Scientist: The target is a PqqD family protein from Candidatus Competibacteraceae: MPANSLSFRLCADVRYRQIADEGIVLRQQAGEVLVLNEVGARVVALLDEGLAPPGIVARLAAEFDADPGRLAIDVAGFVAELRAAGVIEEEACS

The starting minibinder is: SMYKFRFKIEKEDDEDDEDHEIRFSAKLFDGSKLYLYIYAKGGDLEIDVEIRAKDPRDKERLEVIAEMLSEWFKEEFEEKKKR

A model of the two together, with the target as the first chain:
């Protein structure tokens, strides 16, 4: 399985709301709430739109004045954190 | 980064309360609190919200969290009514 081509989706028990420059993630069944900073909130929003990590990096590079190489590392790490926190899951590929 | 907190639903310690009151409370941020008082009356669910925020930023966060939780509890209640 190519790691960089994985698609993700929000877990079924997860809800998300944007507040100004933050994101609020509710894990309904787990009983957890996460508060995300501006960049993290944007990553979750883009994942919810269906973008894979390379597409997310491209969008963030266009939206923020940040190095794309650094962004790729940061996004991969944050996606791993979201997955470990039960916020997102891999989509199955055919 | 992420800031995480947990919540749980627990019944109030009020001995004269109906068997339908559920109080959710948690210390969500340092010095700020959210309480949901949940009542099942006949076929309806009422939810009262109390927010004690130390600053306007926490107030905004807790208002949205309360909305999200209220929506969830109402959905769960309606599903259980159908069965």
């Amino acid at each position: 399985m190519p790691a960089n081509s994985l698609s993700f989706r929000l877990c079924a028990d997860v809800r998300y709301r944007q507040i100004a420059d933050e994101g609020i993630v509710l894990r309904q069944q787990a009983g957890e709430v996460l508060v995300l900073n501006e960049v993290g909130a944007r990553v979750v929003a883009l994942l919810d739109e269906g973008l894979a990590p390379p597409g997310i990096v491209a969008r963030l590079a266009a939206e923020f004045d940040a190095d794309p190489g650094r962004l790729a590392i940061d996004v991969a790490g944050f996606v791993a954190e979201l997955r470990a926190a039960g916020v997102i899951e891999e989509e199955a590929c055919s | 980064s992420m800031y995480k907190f947990r919540f749980k639903i627990e019944k109030e310690d009020d001995e004269d309360d109906e068997d339908h009151e559920i109080r959710f409370s948690a210390k969500l941020f340092d010095g700020s609190k959210l309480y949901l008082y949940i009542y099942a009356k006949g076929g309806d669910l009422e939810i009262d919200v109390e927010i004690r925020a130390k600053d306007p930023r926490d107030k905004e966060r807790l208002e949205v969290i309360a909305e999200m939780l209220s929506e969830w509890f109402k959905e769960e209640f309606e599903e259980k009514k159908k069965r």

Colleague: All structures and binding changes here are predicted by computation, not measured.

Scientist: What does Ile9→Thr do to the binder?

Colleague: Ile9 sits in a loop with no lasting target contact. Predicted affinity is lower with threonine, so the starting design remains the parent sequence. Thr9 makes no lasting contact either, and the interface offers no explanation.

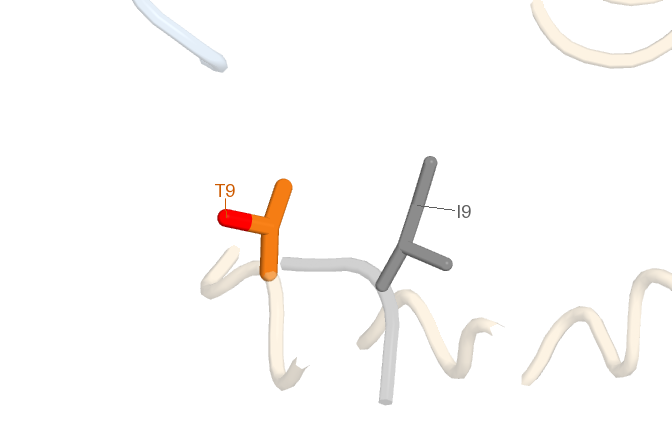
Ile9→Thr, with the old side chain gray and the new one orange; target residues, blue in other close-ups, are too distant to be drawn. Throughout, dashed lines are the polar contacts of just the one model drawn; the text goes by what most predictions agree on, which may be fewer bonds.

Scientist: What about Met2→Lys + Glu60→Thr + Val64→Ile?

Colleague: Met2, in the binder's opening loop, rests against target Leu34, Leu36, Phe78 and Glu81. On the binder's helix, Glu60 and Val64 touch target Ile19, and Val64 also meets target Arg17. The modelled interface deteriorates, and the parent sequence stays. The variant cannot be placed reliably, so its contacts are unknown. A charge may suit Met2's largely hydrophobic surroundings poorly, but no substitution is isolated.

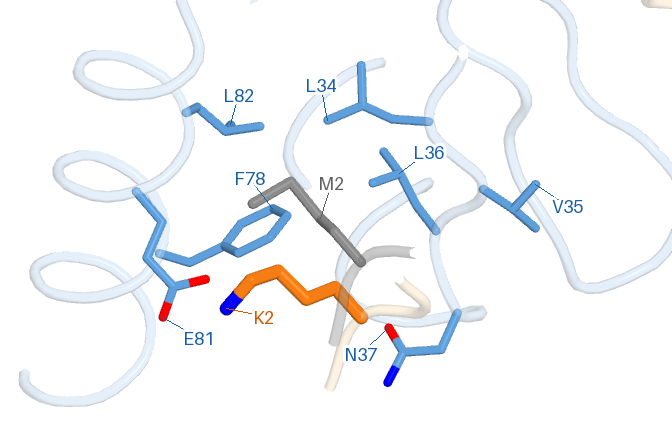
Met2→Lys, with the variant laid onto the earlier pose near target Leu34, Leu36, Phe78 and Glu81.

Scientist: And Val64→Ala + Trp72→Tyr?

Colleague: Val64 lies against target Arg17 and Ile19, and Trp72, further along the helix, against target Gln28. The modelled interface improves, making this the parent sequence. Ala64 keeps Ile19, Tyr72 keeps Gln28, and the pose shifts. Binder Met2 leaves target Leu34, Leu36 and Glu81 for Val39, Gly40 and a backbone hydrogen bond with Asn37. The smaller side chains may allow a better seating, though neither can be credited alone.

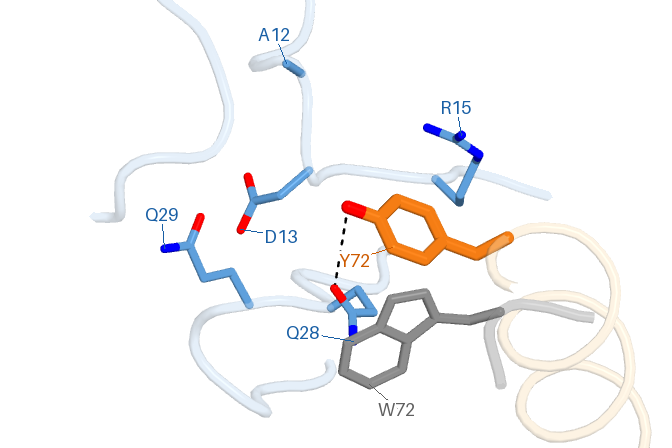
Trp72→Tyr near target Arg15, Gln28 and Gln29.

Scientist: How does Ile9→Thr fare in this parent sequence?

Colleague: Ile9 now touches target Gly31 and Val33 and shares a backbone hydrogen bond with Gly31. Predicted affinity is much lower with threonine, so isoleucine stays. Thr9 has no lasting contact, and the pose shifts again, taking binder Met2 away from target Asn37, Val39 and Gly40 and back to Leu34 and Leu36. Isoleucine's hydrophobic packing probably helps anchor the newer pose.

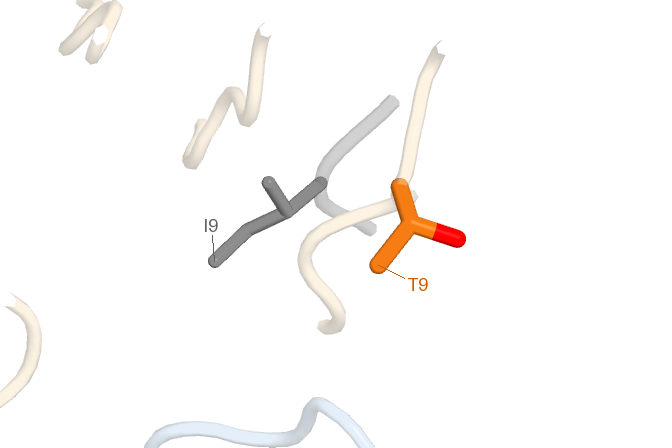
Ile9→Thr, with the old binder laid onto the new pose and no target residue near enough to be drawn.

Scientist: What happens with Arg57→Lys + Ala64→Tyr?

Colleague: Both are on the binder's helix. Arg57 forms salt bridges with target Asp21 and Glu22, while Ala64 touches target Ile19. The modelled interface deteriorates sharply, and the pair is dropped. Lys57 only grazes the acidic residues. Tyr64 still meets Ile19, but binder Arg61 loses target Ile24. Lysine may lack arginine's reach, or tyrosine may crowd the helix; this step cannot separate them.

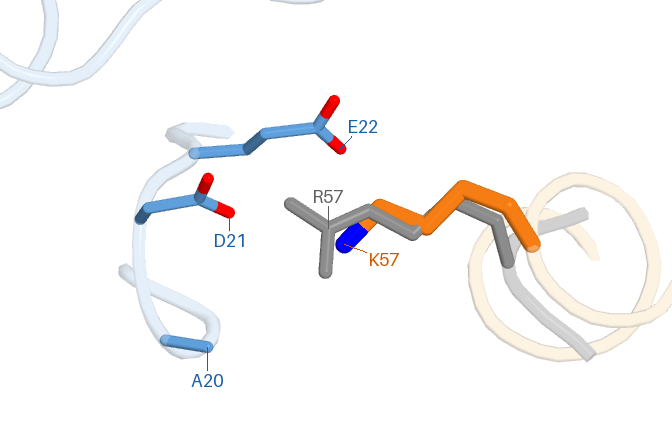
Arg57→Lys beside target Ala20, Asp21 and Glu22.

Scientist: How about Lys8→Asn + Arg57→Asn?

Colleague: Lys8, on the binder's first strand, brushes target Ala30, Gly31 and Glu32, and Arg57 has its bridges to target Asp21 and Glu22. Predicted affinity is far lower, so neither substitution is kept. Asn8 remains marginal, while Asn57 has no persistent contact. Binder Lys4 also loses its packing with target Val35, and binder Arg61 with target Ile24. The missing salt bridges are the likeliest cause, although Arg57 again changes in company.

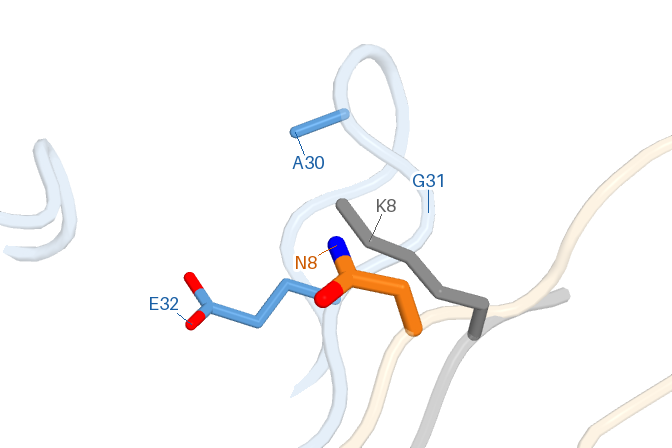
Lys8→Asn beside target Ala30, Gly31 and Glu32.

Scientist: What does Phe5→Lys do?

Colleague: Phe5, on the first strand, covers target Val35 and pairs with its backbone. The modelled interface deteriorates badly, and phenylalanine stays. Lys5 retains both kinds of contact, and binder Arg61 now reaches Val35 too, so the contacts alone don't explain the loss. Presumably a charged, flexible chain shields the hydrophobic valine less well than an aromatic ring.

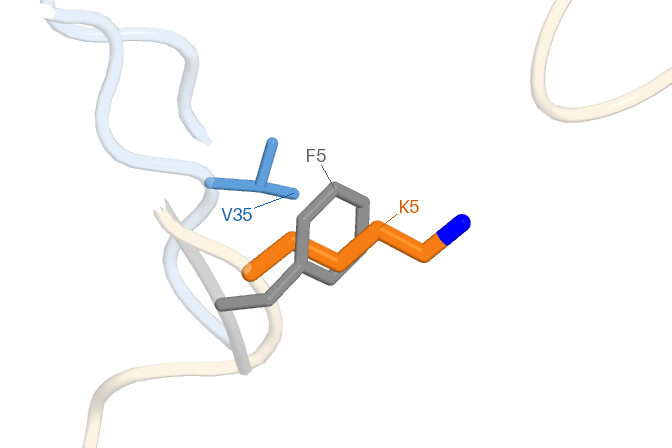
Phe5→Lys next to target Val35.

Scientist: And the step with Lys4→Arg + Phe73→His + Glu75→Met?

Colleague: Lys4, on the first strand, bridges to target Glu22, pairs with the backbone of Val35 and touches Asn37. On the helix, Phe73 has no regular target contact, and Glu75 bridges to target Arg15. Predicted affinity is higher, and all three enter the parent sequence. Arg4 bridges to both Asp21 and Glu22 of the target and adds contact with Leu36, while Met75 scarcely reaches Arg15. The added bridge might help, but so might the helix substitutions.

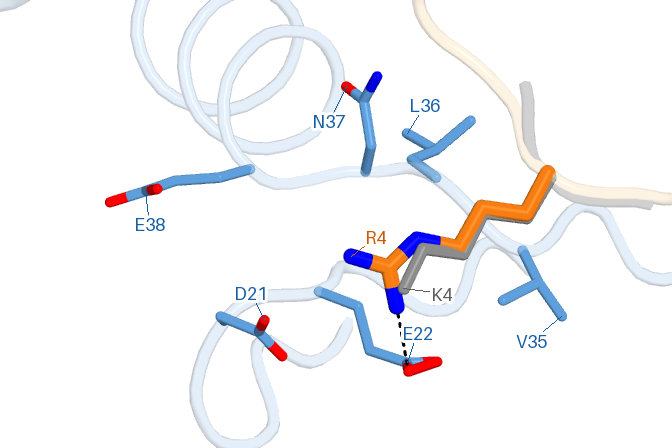
Lys4→Arg among target Asp21, Glu22, Val35, Leu36 and Asn37.

Scientist: What comes of Tyr3→Val?

Colleague: Tyr3, in the opening loop, leans on target Leu36 and Glu81. The modelled interface improves, so valine is carried forward. Val3 sits against target Leu36 and Phe78. Binder Ser1 gains a hydrogen bond to target Glu81, and binder Ile65 meets target Ile24. A compact hydrophobic side chain seems to fit this patch better, perhaps freeing Glu81 for the serine.

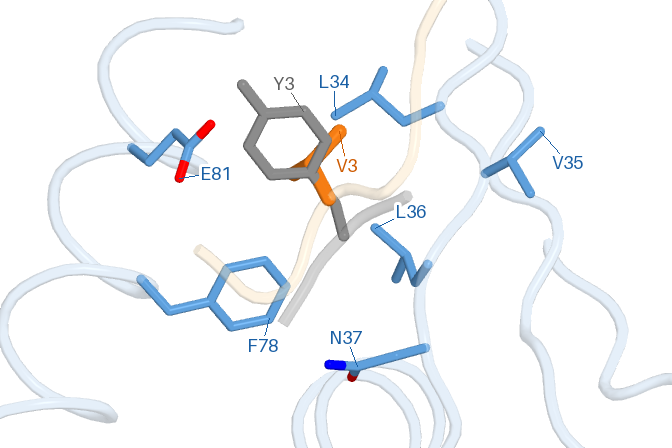
Tyr3→Val near target Leu36, Phe78 and Glu81.

Scientist: What about the binder's Phe24→Gln?

Colleague: That residue is on the third strand, without a lasting target contact. Predicted affinity is higher, and glutamine joins the parent sequence. It has no lasting contact either, though binder Tyr72 now also touches target Gln29. Any effect is probably indirect, and the contacts don't reveal how it arises.

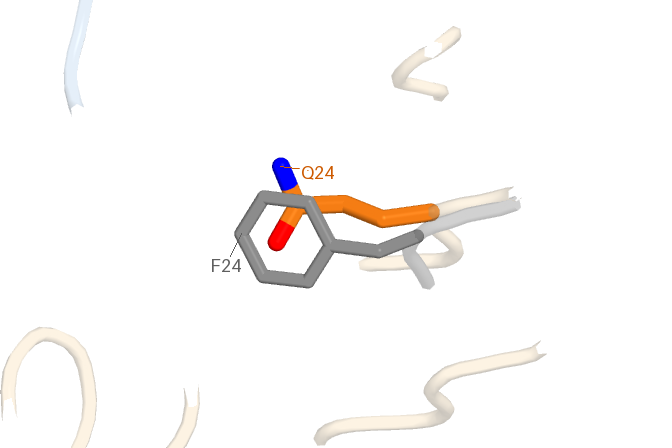
Phe24→Gln, with no target residue close enough to be drawn.

Scientist: How does Leu69→Phe turn out?

Colleague: Leu69, on the helix, rests on target Leu26. The modelled interface deteriorates greatly, so leucine remains. Phe69 touches target Leu26 and Gln28, and binder Glu67 gains a salt bridge with target Arg17, but binder Ser1 loses its bond to target Glu81. The ring may be too bulky for the helix to sit well, despite the added contacts.

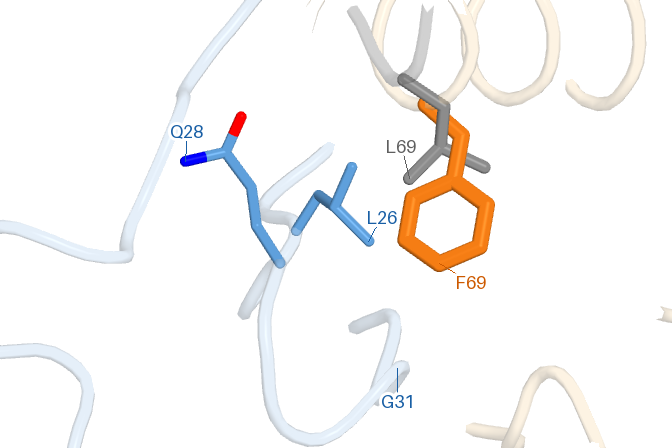
Leu69→Phe beside target Leu26, Gln28 and Gly31.

Scientist: And Met2→Phe?

Colleague: Met2 bonds to the backbone of target Asn37 and nestles among Val39, Gly40, Asp74 and Phe78. Predicted affinity is essentially unchanged, and the parent sequence keeps methionine. Phe2 preserves those contacts and adds target Val75, while binder Ser1 loses target Glu81 and binder Met68 loses target Tyr16. The site appears to accept either large hydrophobic side chain.

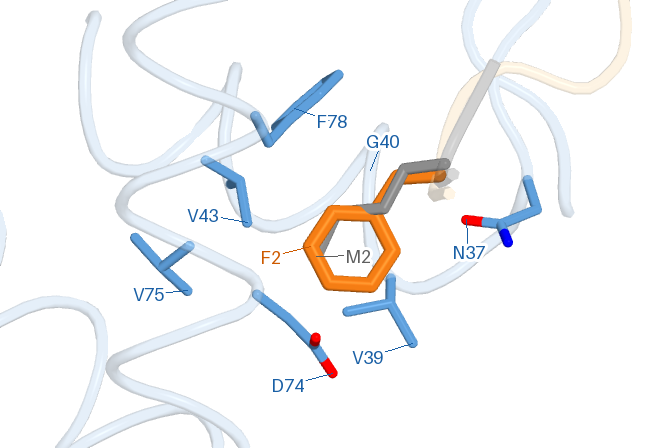
Met2→Phe among target Asn37, Val39, Gly40, Asp74, Val75 and Phe78.

Scientist: What happens with Arg4→Lys?

Colleague: Arg4 bridges to target Asp21 and Glu22 and lies along Val35, Leu36 and Asn37. The modelled interface holds about level, and arginine stays. Lys4 keeps everything except the Asp21 bridge, which therefore seems to add little. The earlier gain may owe more to Phe73→His, Glu75→Met or both, although the parent sequence has changed since then.

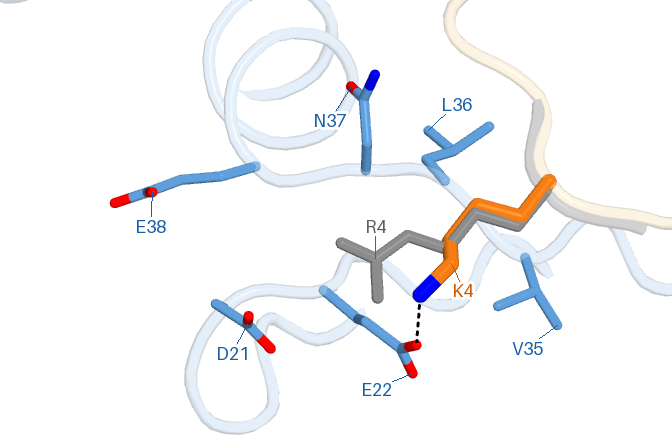
Arg4→Lys near target Asp21, Glu22, Val35, Leu36 and Asn37.

Scientist: What about Ile65→Leu + Tyr72→Lys?

Colleague: On the helix, Ile65 touches target Ile24 and Val33, and Tyr72 lies against target Gln28 and Gln29. This step gives much lower predicted affinity and is discarded. Leu65 keeps Val33 but trades Ile24 for target Leu26, Lys72 retains only Gln28, and binder Ser1 loses target Glu81. Altered branching at 65 or the missing ring at 72 could each loosen the fit.

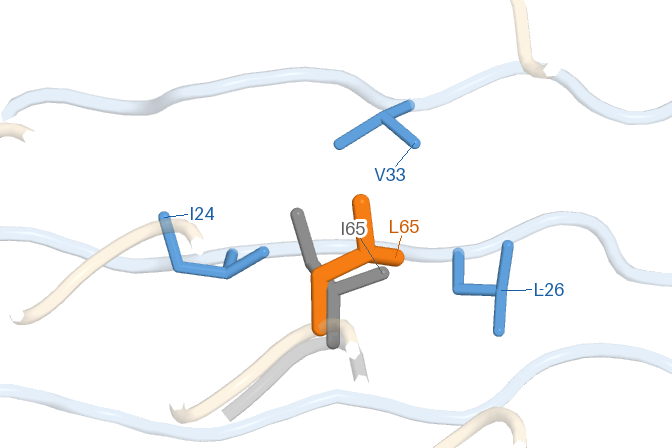
Ile65→Leu beside target Ile24, Leu26 and Val33.

Scientist: What does Arg61→His do?

Colleague: Arg61, also helical, forms a salt bridge with target Glu22 and touches Ile24. The modelled interface deteriorates, so arginine is retained. His61 hydrogen-bonds to Glu22 and contacts target Ile19, Ile24 and Val35. Among other rearrangements, binder Arg4 loses target Asp21 and Leu36. A mostly neutral histidine probably serves this acidic patch less well than a full positive charge.

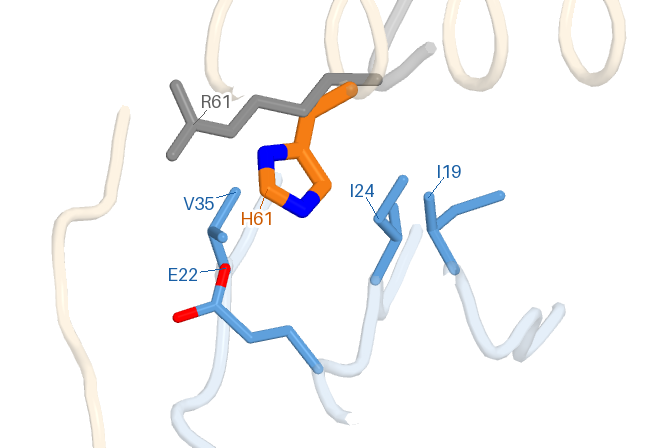
Arg61→His among target Ile19, Glu22, Ile24 and Val35.

Scientist: And Val3→Phe + Ile9→His?

Colleague: These loop residues flank the binder's first strand. Val3 touches target Leu36 and Phe78, while Ile9 touches target Gly31 and Val33 and bonds to Gly31's backbone. Predicted affinity is far lower, and the parent sequence stands. Phe3 only skims target Val35 and Leu36, and His9 keeps Gly31 without the hydrogen bond. Binder Met2 also loses its backbone bond to target Asn37. Both ends of the strand seem to loosen, though each substitution's share is unknown.

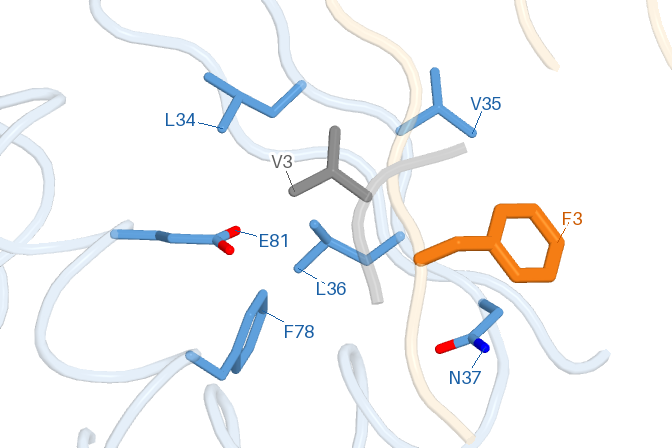
Val3→Phe near target Val35, Leu36 and Phe78.

Scientist: How does Met2→Ala fare?

Colleague: Met2 occupies the site lined by target Asn37, Val39, Gly40, Asp74 and Phe78. The modelled interface deteriorates steeply, and methionine stays. Ala2 makes only glancing contact with target Val35, Leu36 and Phe78, and the backbone bond to Asn37 is gone. Binder Ser1 loses target Glu81, and binder Arg4 loses target Asp21. Since phenylalanine is tolerated, alanine is probably too small to anchor the loop.

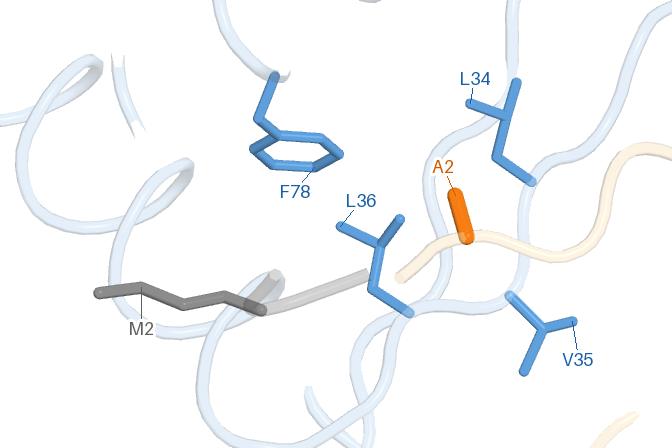
Met2→Ala, with the old binder laid onto the new pose near target Leu34, Val35, Leu36 and Phe78.

Scientist: Which design is best overall?

Colleague: The one carrying Tyr3→Val + Lys4→Arg + Phe24→Gln + Val64→Ala + Trp72→Tyr + Phe73→His + Glu75→Met. Its predicted affinity is much higher than the starting design's, and its interface is modelled with confidence. Its sequence is: SMVRFRFKIEKEDDEDDEDHEIRQSAKLFDGSKLYLYIYAKGGDLEIDVEIRAKDPRDKERLEAIAEMLSEYHKMEFEEKKKR

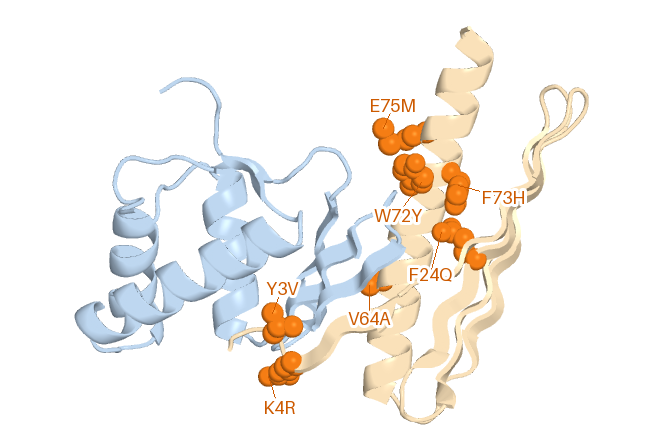
The final complex, with the target pale blue, the binder pale orange and side chains that differ from the start as orange spheres.

Scientist: So what does this target want from a binder?

Colleague: The predictions favor an extended binder segment whose backbone pairs with target Gly31, Val33, Val35 and Asn37, secured by hydrophobic side chains. That means methionine or phenylalanine at binder position 2, compact valine at 3 against target Leu36 and Phe78, phenylalanine at 5 over target Val35, and isoleucine at 9 by target Val33.

They also favor positive charge facing target Asp21 and Glu22: arginine at binder position 61, probably arginine at 57, and either arginine or lysine at 4. The binder's helix covers target Ile19, Ile24 and Leu26 with Ala64, Ile65, Met68 and Leu69, and its Tyr72 meets target Gln28 and Gln29, though of these only Leu69 is tested alone.

The predictions argue against alanine at binder position 2, lysine at 5, polar residues at 9, histidine at 61 and an aromatic ring at 69. Added contacts alone do not assure higher predicted affinity; side chains of matching size and charge appear to matter more.